A nanobody against a PqqD family chaperone

The surface covered by this nanobody had a strand with exposed hydrophobic side chains at its centre, polar loops at its margins and a helical face alongside. It belonged to a PqqD family peptide modification chaperone from Clostridiaceae. The structures and binding effects described here were all inferred by computation, and none was observed in an experiment.

Target sequence: MIKDTQYILNPDYELRRLQNQLVLTEKNSANTNSELILLNSTGELIIENLLSKKNFKELLTIVSKAFNIQSDLILDDMNSFINNLLSKNIIIKIEK

Starting nanobody: QVQLQESGGGLVQAGGSLRLSCAASGRTFSRLNFGWFRQAPGKEREFVATIFSGDGRTYYTDSVKGRFTISRDNAKNTVYLQMNSLKPDDTAVYYCAASENIGIFSTNPNELDYWGQGTQVTVSS

Predicted structure:
């Protein structure tokens, strides 16, 4: 029986605070020009909560509550965002 | 399916101001994140500023913070870069870039989806 897929921040990235905003950096980039992944408020919330594993429903609930908006109204945007993070290897799936 | 065209570049004295415009064509302007990059002669293209869709959050590279302001006008499908207190080191070709990635924006030029052709800014001493 397949359970809900869980996601976690790729351990090759770390979350840092720059200019009073959270950004992602690759851990091994400290010896070259820093390449940053900048985050908006939604991106910050999701990435912070993916410092530990979460499934899609948990993330959807977190975002829905944080912005006081119904889950069904953000479903498509959340799917697109998660898929984009996966395609860029910023987050990874945990399957068991 | 996004086309970007920069304008507003030119020659200006140090300490002066310029405003760059980036006109975007396409039906998804309001969902795009935009950034400005620049490339000085003999150097790699570098990040300058970003403005996100949605919450409108901005980020600036350290060398321009406090002097440059990025903004967007969704009604005109246009992004602006107001450049004040210009220095000779700001001389470069300035490029507008856009990303469809809601919530993130990479400062690595190789990760961005859409680019304009650039506009030259020259700051004389």
């Amino acid at each position: 029986m397949i359970k809900d897929t869980q996601y976690i921040l790729n351990p090759d990235y770390e979350l840092r605070r720059l200019q009073n905003q959270l950004v992602l950096t690759e851990k091994n980039s400290a010896n070259t020009n820093s390449e940053l992944i900048l985050l908006n408020s939604t991106g910050e919330l999701i990435i912070e909560n993916l410092l530990s594993k979460k499934n899609f429903k948990e993330l959807l609930t977190i975002v829905s509550k944080a912005f006081n908006i119904q889950s069904d109204l953000i479903l498509d945007d959340m799917n697109s965002f998660i898929n984009n993070l996966l395609s860029k290897n910023i987050i990874i799936k945990i399957e068991k | 399916q996004v086309q970007l065209q920069e304008s507003g570049g030119g020659l200006v004295q140090a300490g002066g101001s310029l405003r760059l415009s980036c006109a975007a064509s396409g039906r998804t302007f309001s969902r795009l994140n935009f950034g400005w990059f620049r490339q000085a002669p003999g150097k790699e293209r570098e990040f300058v500023a970003t403005i996100f869709s949605g919450d409108g959050r901005t980020y600036y590279t350290d060398s321009v913070k406090g002097r440059f302001t990025i903004s967007r006008d969704n009604a005109k499908n246009t992004v602006y870069l107001q450049m004040n207190s210009l220095k000779p080191d700001d001389t470069a070709v300035y490029y507008c870039a856009a990303s469809e990635n809601i919530g993130i924006f990479s400062t690595n030029p190789n990760e961005l989806d859409y680019w304009g052709q650039g506009t030259q800014v020259t700051v004389s001493s």

In the starting model, the binder's CDR3 ran along the central strand, with G103, F105 and T107 hydrogen bonded, backbone to backbone, to target N40, L38 and L36. Binder I104 lay among target I37, L39, F81 and L85, while CDR2 and the nearby framework covered target L38. Salt bridges joined binder R31, R57 and E111 to target D77, E44 and K88, respectively. This design served as the first reference, meaning the best design so far, from which each variant was made and against which it was judged.

The first variant combined Y59->I in CDR2 with T107->W in CDR3, and predicted binding was greatly reduced. Y59 had rested against target Q19, L36 and L38, and T107 had bonded to the backbone of target L36. The variant could not be placed reliably, so its contacts were unknown. An indole may have been too bulky for a position so close to the strand.

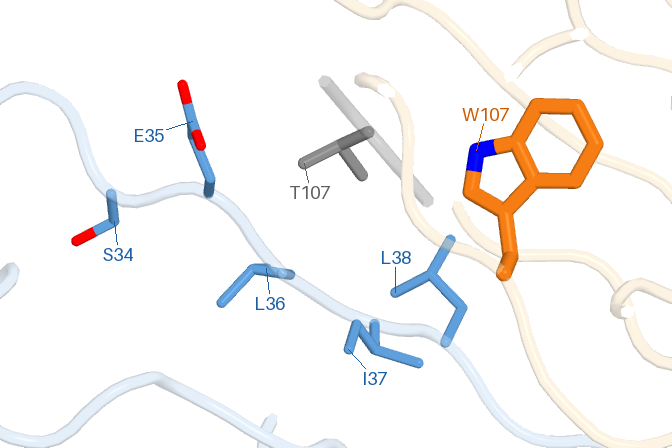
T107->W laid onto the reference pose near target S34 to L38, with the old side chain gray, the new one orange and target residues blue. Here and below, any dashes link polar atoms that lie close in one sampled model; only those that persist from model to model count as bonds in the text.

The CDR2 mutations F52->H, R57->H and Y59->M sharply reduced predicted binding. F52 had covered target L38, L39 and N40, while R57 had reached target E44 and the backbone of L39. No dependable pose emerged. Histidine, shorter than arginine and mostly neutral, was probably a poor substitute at 57, although the mutations could not be judged separately.

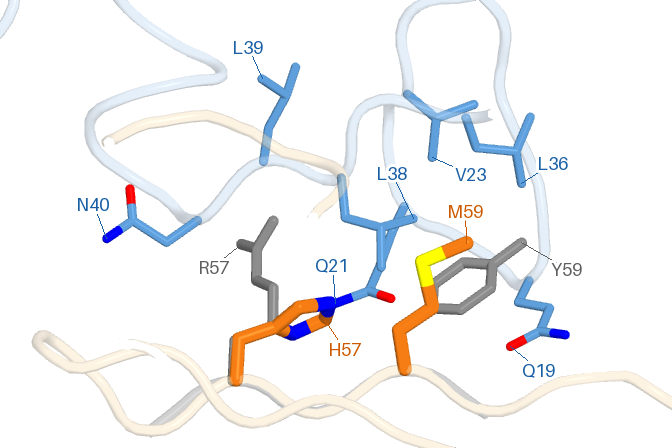
R57->H and Y59->M laid onto the reference pose, near target Q19, Q21, L36, L38, L39 and N40.

With T58->I in CDR2 and T107->I in CDR3, predicted binding was greatly reduced. The backbone hydrogen bond from position 58 to target Q21 disappeared, and I107 bonded to the backbone of target L38 instead of L36. The binder shifted, making new contacts but losing its bonds from D62 to target Q19 and from N101 to target N84. Isoleucine lacks threonine's hydroxyl, which may have helped hold CDR3 in register.

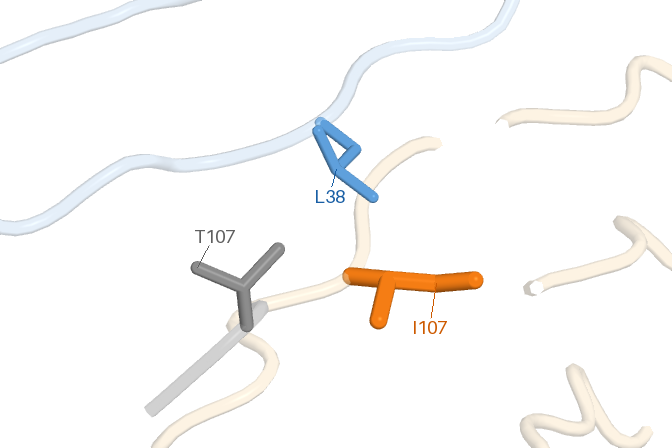
T107->I beside target L38, with the old binder laid onto the new pose.

Pairing F52->G in CDR2 with I104->Y in CDR3 left predicted binding essentially unchanged. Glycine made no lasting contact, and binder F47 and T50 also came away from target L38. Y104 retained target I37, F81 and L85 and exchanged L39 for K88, while binder Y59 reached target L18. Gains may have offset losses, and the variant was not kept.

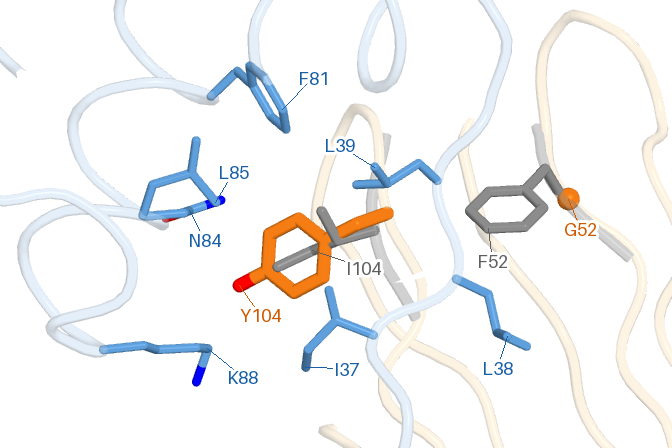
I104->Y and F52->G with target I37, L38, L39, F81, L85 and K88.

A variant carrying D55->E, R57->Y and Y59->L, all in CDR2, showed a large reduction in predicted binding. E55 preserved the hydrogen bonding to target S41. Y57 still touched target Q21 and N40 but lost the salt bridge to E44 and the bond to the L39 backbone, and L59 traded target L36 for L18. Losing either arginine's polar contacts or the broad ring at 59 could have contributed.

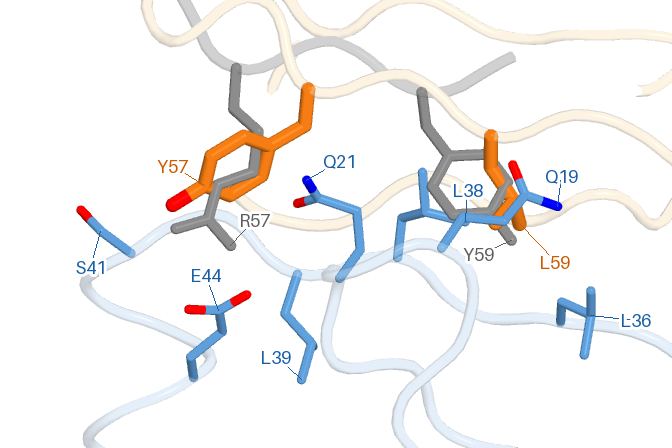
Y59->L and R57->Y with target Q19, Q21, L36, L38, L39 and E44.

After I104->V and N108->D in CDR3, predicted binding was about unchanged. Valine reached the same hydrophobic residues as isoleucine, suggesting that a slightly smaller branched side chain sufficed. D108 stayed against target E35, despite their like charges. The starting design remained the reference.

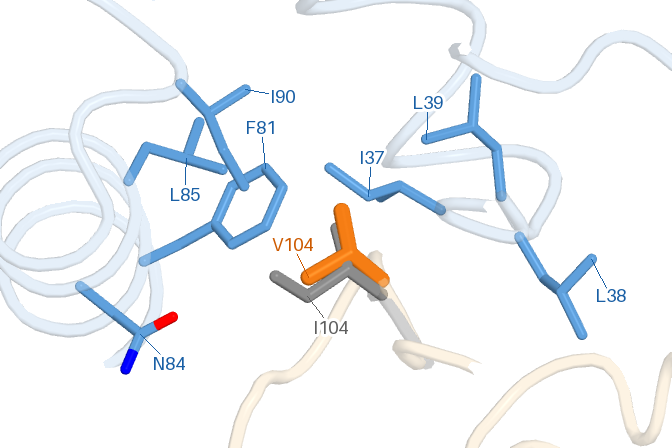
I104->V among target I37, L39, F81 and L85.

R57->N in CDR2 together with I104->L in CDR3 reduced predicted binding. The short asparagine only grazed target N40 and S41, and the salt bridge to E44 was gone. L104 kept target I37 but lost L39, F81 and L85. Leucine matches isoleucine in size, so its different branching may have fitted less well, though either mutation could have caused the decline.

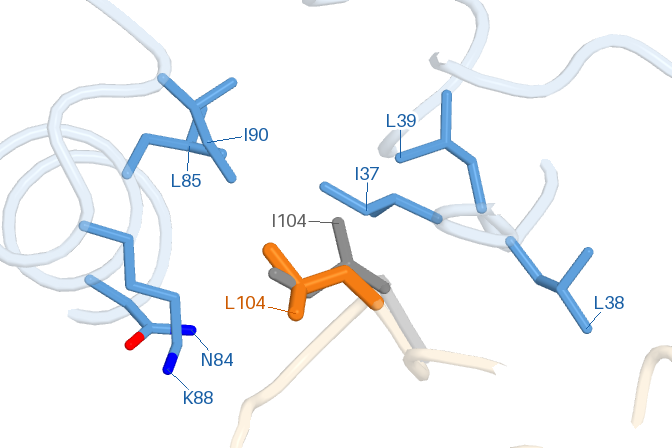
I104->L near target I37, L39, N84, L85 and K88.

When F52->N in CDR2 was combined with N108->K in CDR3, predicted binding was reduced. N52 touched target N40 but not L38 or L39. Binder F47 also lost target L38, and binder D55 lost part of its hold on target N40 and S41. K108 lay against target E35 without forming a salt bridge. As with glycine at 52, cover over the strand was thinned, here perhaps with too little to compensate.

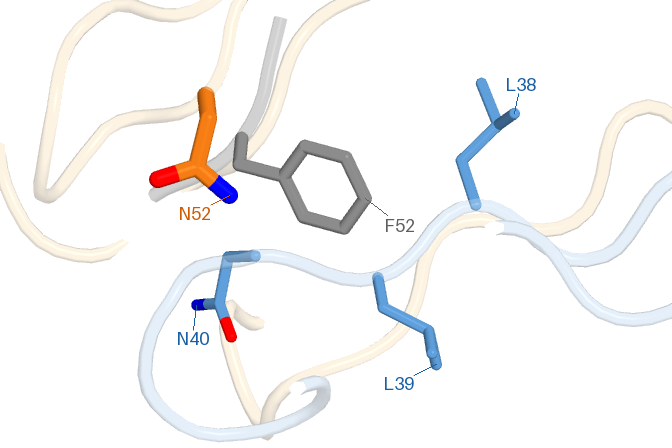
F52->N beside target L38, L39 and N40.

The CDR3 mutations E100->N and N108->D improved predicted binding. Position 100 had no persistent target contact before or after, and D108 again placed a negative charge near target E35. The new contact was a hydrogen bond from binder S106 to that glutamate. These changes did not clearly explain the gain, although removing the charge at 100 might have acted indirectly on the loop. This variant became the reference.

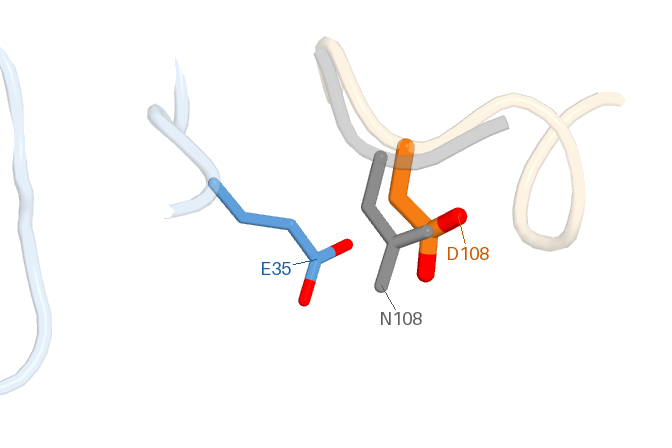
N108->D beside target E35.

With N101->K, I104->Y and the reversion D108->N, all in CDR3, predicted binding was improved. K101 leaned against target N84 where asparagine had made a hydrogen bond. Y104 kept target I37, F81 and L85 and added N84 and K88, plausibly because a ring with a polar tip suited a hydrophobic patch with a polar rim. N108 removed the like charge near target E35. Binder D62 lost its bond to target Q19, and binder I102 its contact with target F81. No mutation could be credited alone, and all three were carried forward.

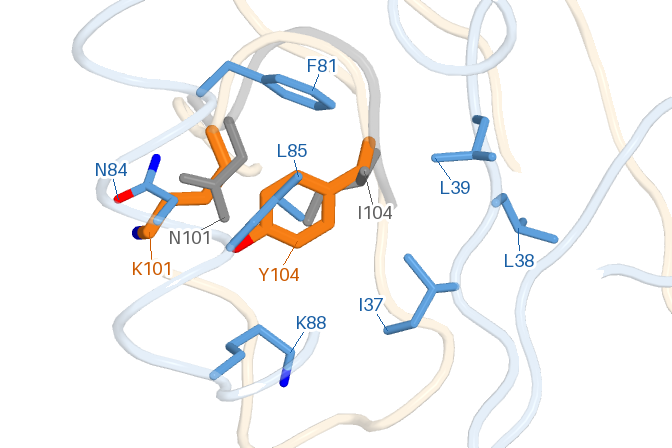
I104->Y and N101->K with target I37, F81, N84, L85 and K88.

Introducing D55->N in CDR2 and I102->P in CDR3 improved predicted binding. N55 gave up aspartate's hydrogen bonds to target S41, but binder R57 now bonded to that serine. P102 kept the contact with target D77 and added S80. Proline restricts the backbone and may have steadied CDR3 against the helix, though the rearrangement in CDR2 could also have mattered. Both mutations entered the reference.

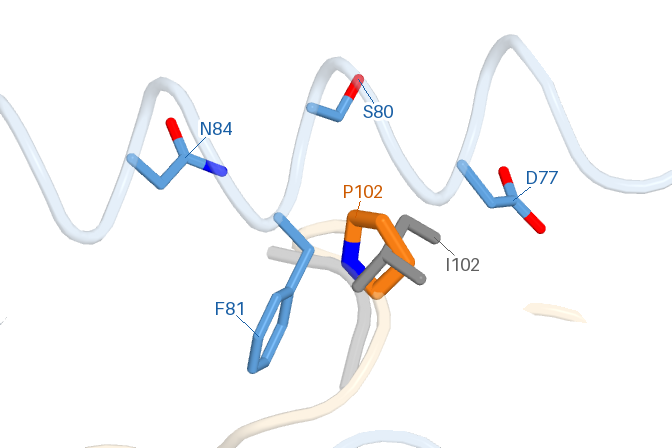
I102->P near target D77, S80, F81 and N84.

Y59->F in CDR2, with Y104->W and E111->K in CDR3, greatly reduced predicted binding. F59 kept the tyrosine's partners, and W104 added target K88, I90 and a hydrogen bond to N84. K111 abandoned the salt bridge with target K88 for one with E35, while binder P102 moved from target D77 and S80 to F81. The charge reversal or the larger ring may have unsettled CDR3 by more than the added contacts repaid.

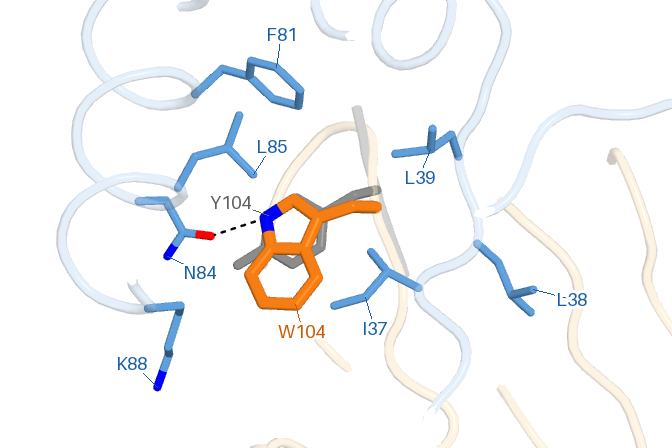
Y104->W among target I37, F81, N84, L85 and K88.

For T58->D in CDR2 and Y104->L in CDR3, the result was a steep reduction in predicted binding. The binder adopted a different pose. D58 lost the backbone bond to target Q21, and L104 left target I37, N84 and L85 to lie among T42, D77, M78 and F81. Leucine again failed to reproduce the contacts at 104, although the new charge at 58 might also have driven the move.

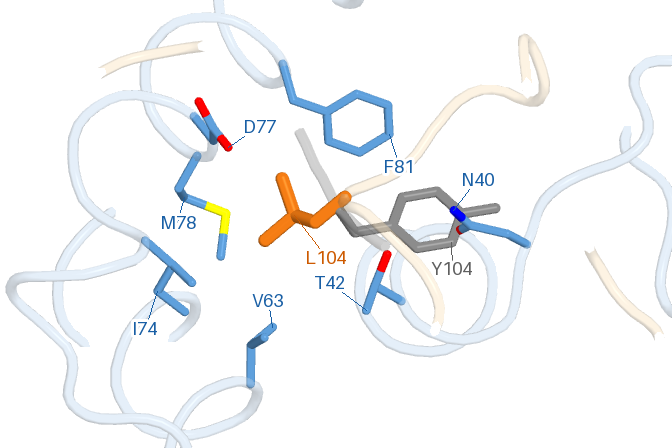
Y104->L near target N40, T42, D77, M78 and F81, with the old binder laid onto the new pose.

The CDR3 pair Y104->W and E111->D reduced predicted binding. Tryptophan touched the same target residues as tyrosine, and D111 preserved the salt bridge to target K88. Only the bond from binder R57 to target S41 was lost, so the contacts explained little. A larger ring or a shorter acid may have met the same partners with poorer geometry.

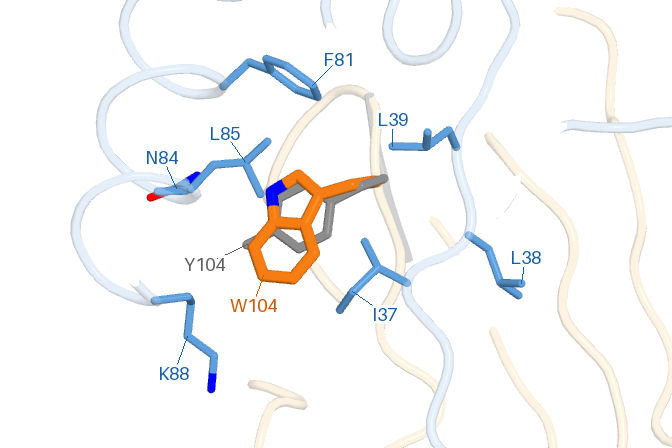
Y104->W with target I37, L39, F81, N84, L85 and K88.

With the reversion N55->D in CDR2 and P102->R in CDR3, predicted binding was reduced. D55 recovered its hydrogen bonds to target S41, and R102 formed a salt bridge with target D77 but lost S80. The bonds from binder R57 to target S41 and from binder T58 to target Q21 disappeared. Charged groups pay to shed water, so the new polar contacts may have been worth less than those they replaced.

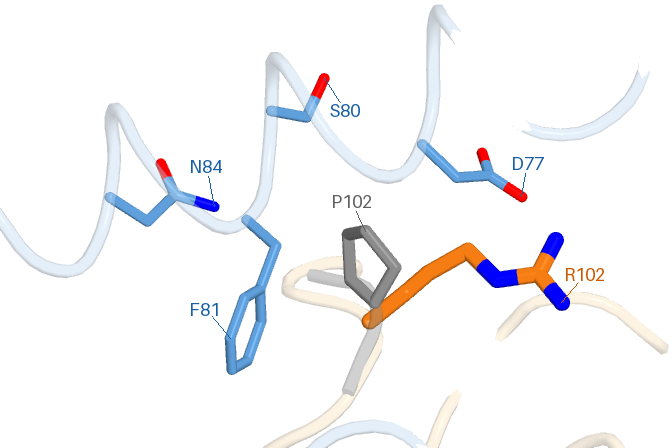
P102->R near target D77, S80, F81 and N84.

F105->W and T107->Y in CDR3 left predicted binding greatly reduced. F105 and T107 had paired with the backbone of target L38 and L36, and both had lain against L38. The variant had no trustworthy pose. Like the other replacements of T107, this suggested that larger side chains disturbed the strand pairing, although T107 was never mutated alone.

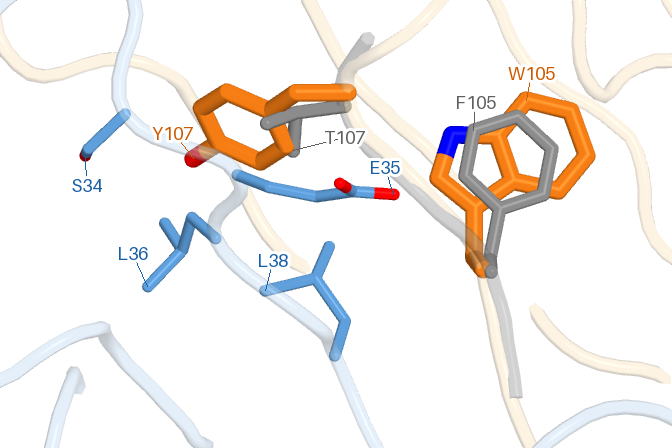
T107->Y and F105->W laid onto the reference pose, near target S34, E35, L36 and L38.

The best design overall carried D55->N, E100->N, N101->K, I102->P and I104->Y. Its predicted binding was greatly improved over the start, and its interface was modelled with confidence.

Final nanobody: QVQLQESGGGLVQAGGSLRLSCAASGRTFSRLNFGWFRQAPGKEREFVATIFSGNGRTYYTDSVKGRFTISRDNAKNTVYLQMNSLKPDDTAVYYCAASNKPGYFSTNPNELDYWGQGTQVTVSS

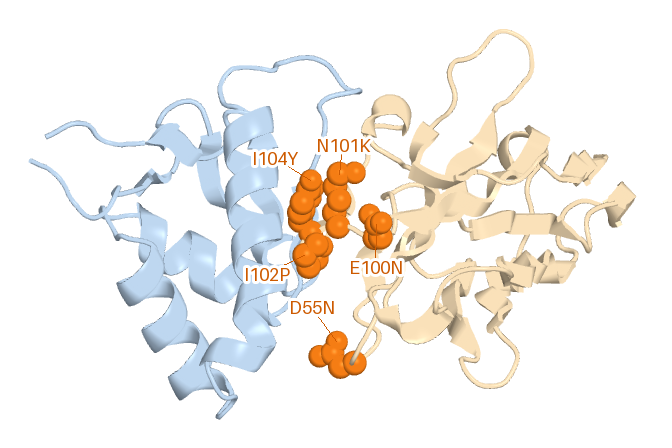
The whole final complex, with the target pale blue, the binder pale orange and the side chains that differ from the start as orange spheres.

The predictions favored a binder whose G103, F105 and T107 paired with the target backbone from L36 to N40, with a small hydroxyl-bearing side chain at 107. They favored aromatic F52 and Y59 over target L38, a long, positive R57 reaching target E44, and glutamate at 111 opposite target K88. Toward the helix, the best combination placed proline at 102 beside target D77 and S80, and tyrosine at 104 among target I37, F81, N84 and L85, accompanied by lysine at 101 and neutral asparagines at 55 and 100.

They disfavored variants that enlarged binder position 107, replaced R57, T58, Y59 or E111, or put leucine or tryptophan at 104. Because mutations always came in groups, these preferences were inferred from combinations. Added contacts, even salt bridges, did not ensure improved predicted binding, and the gains came with the strand pairing and the cover over target L38 left intact.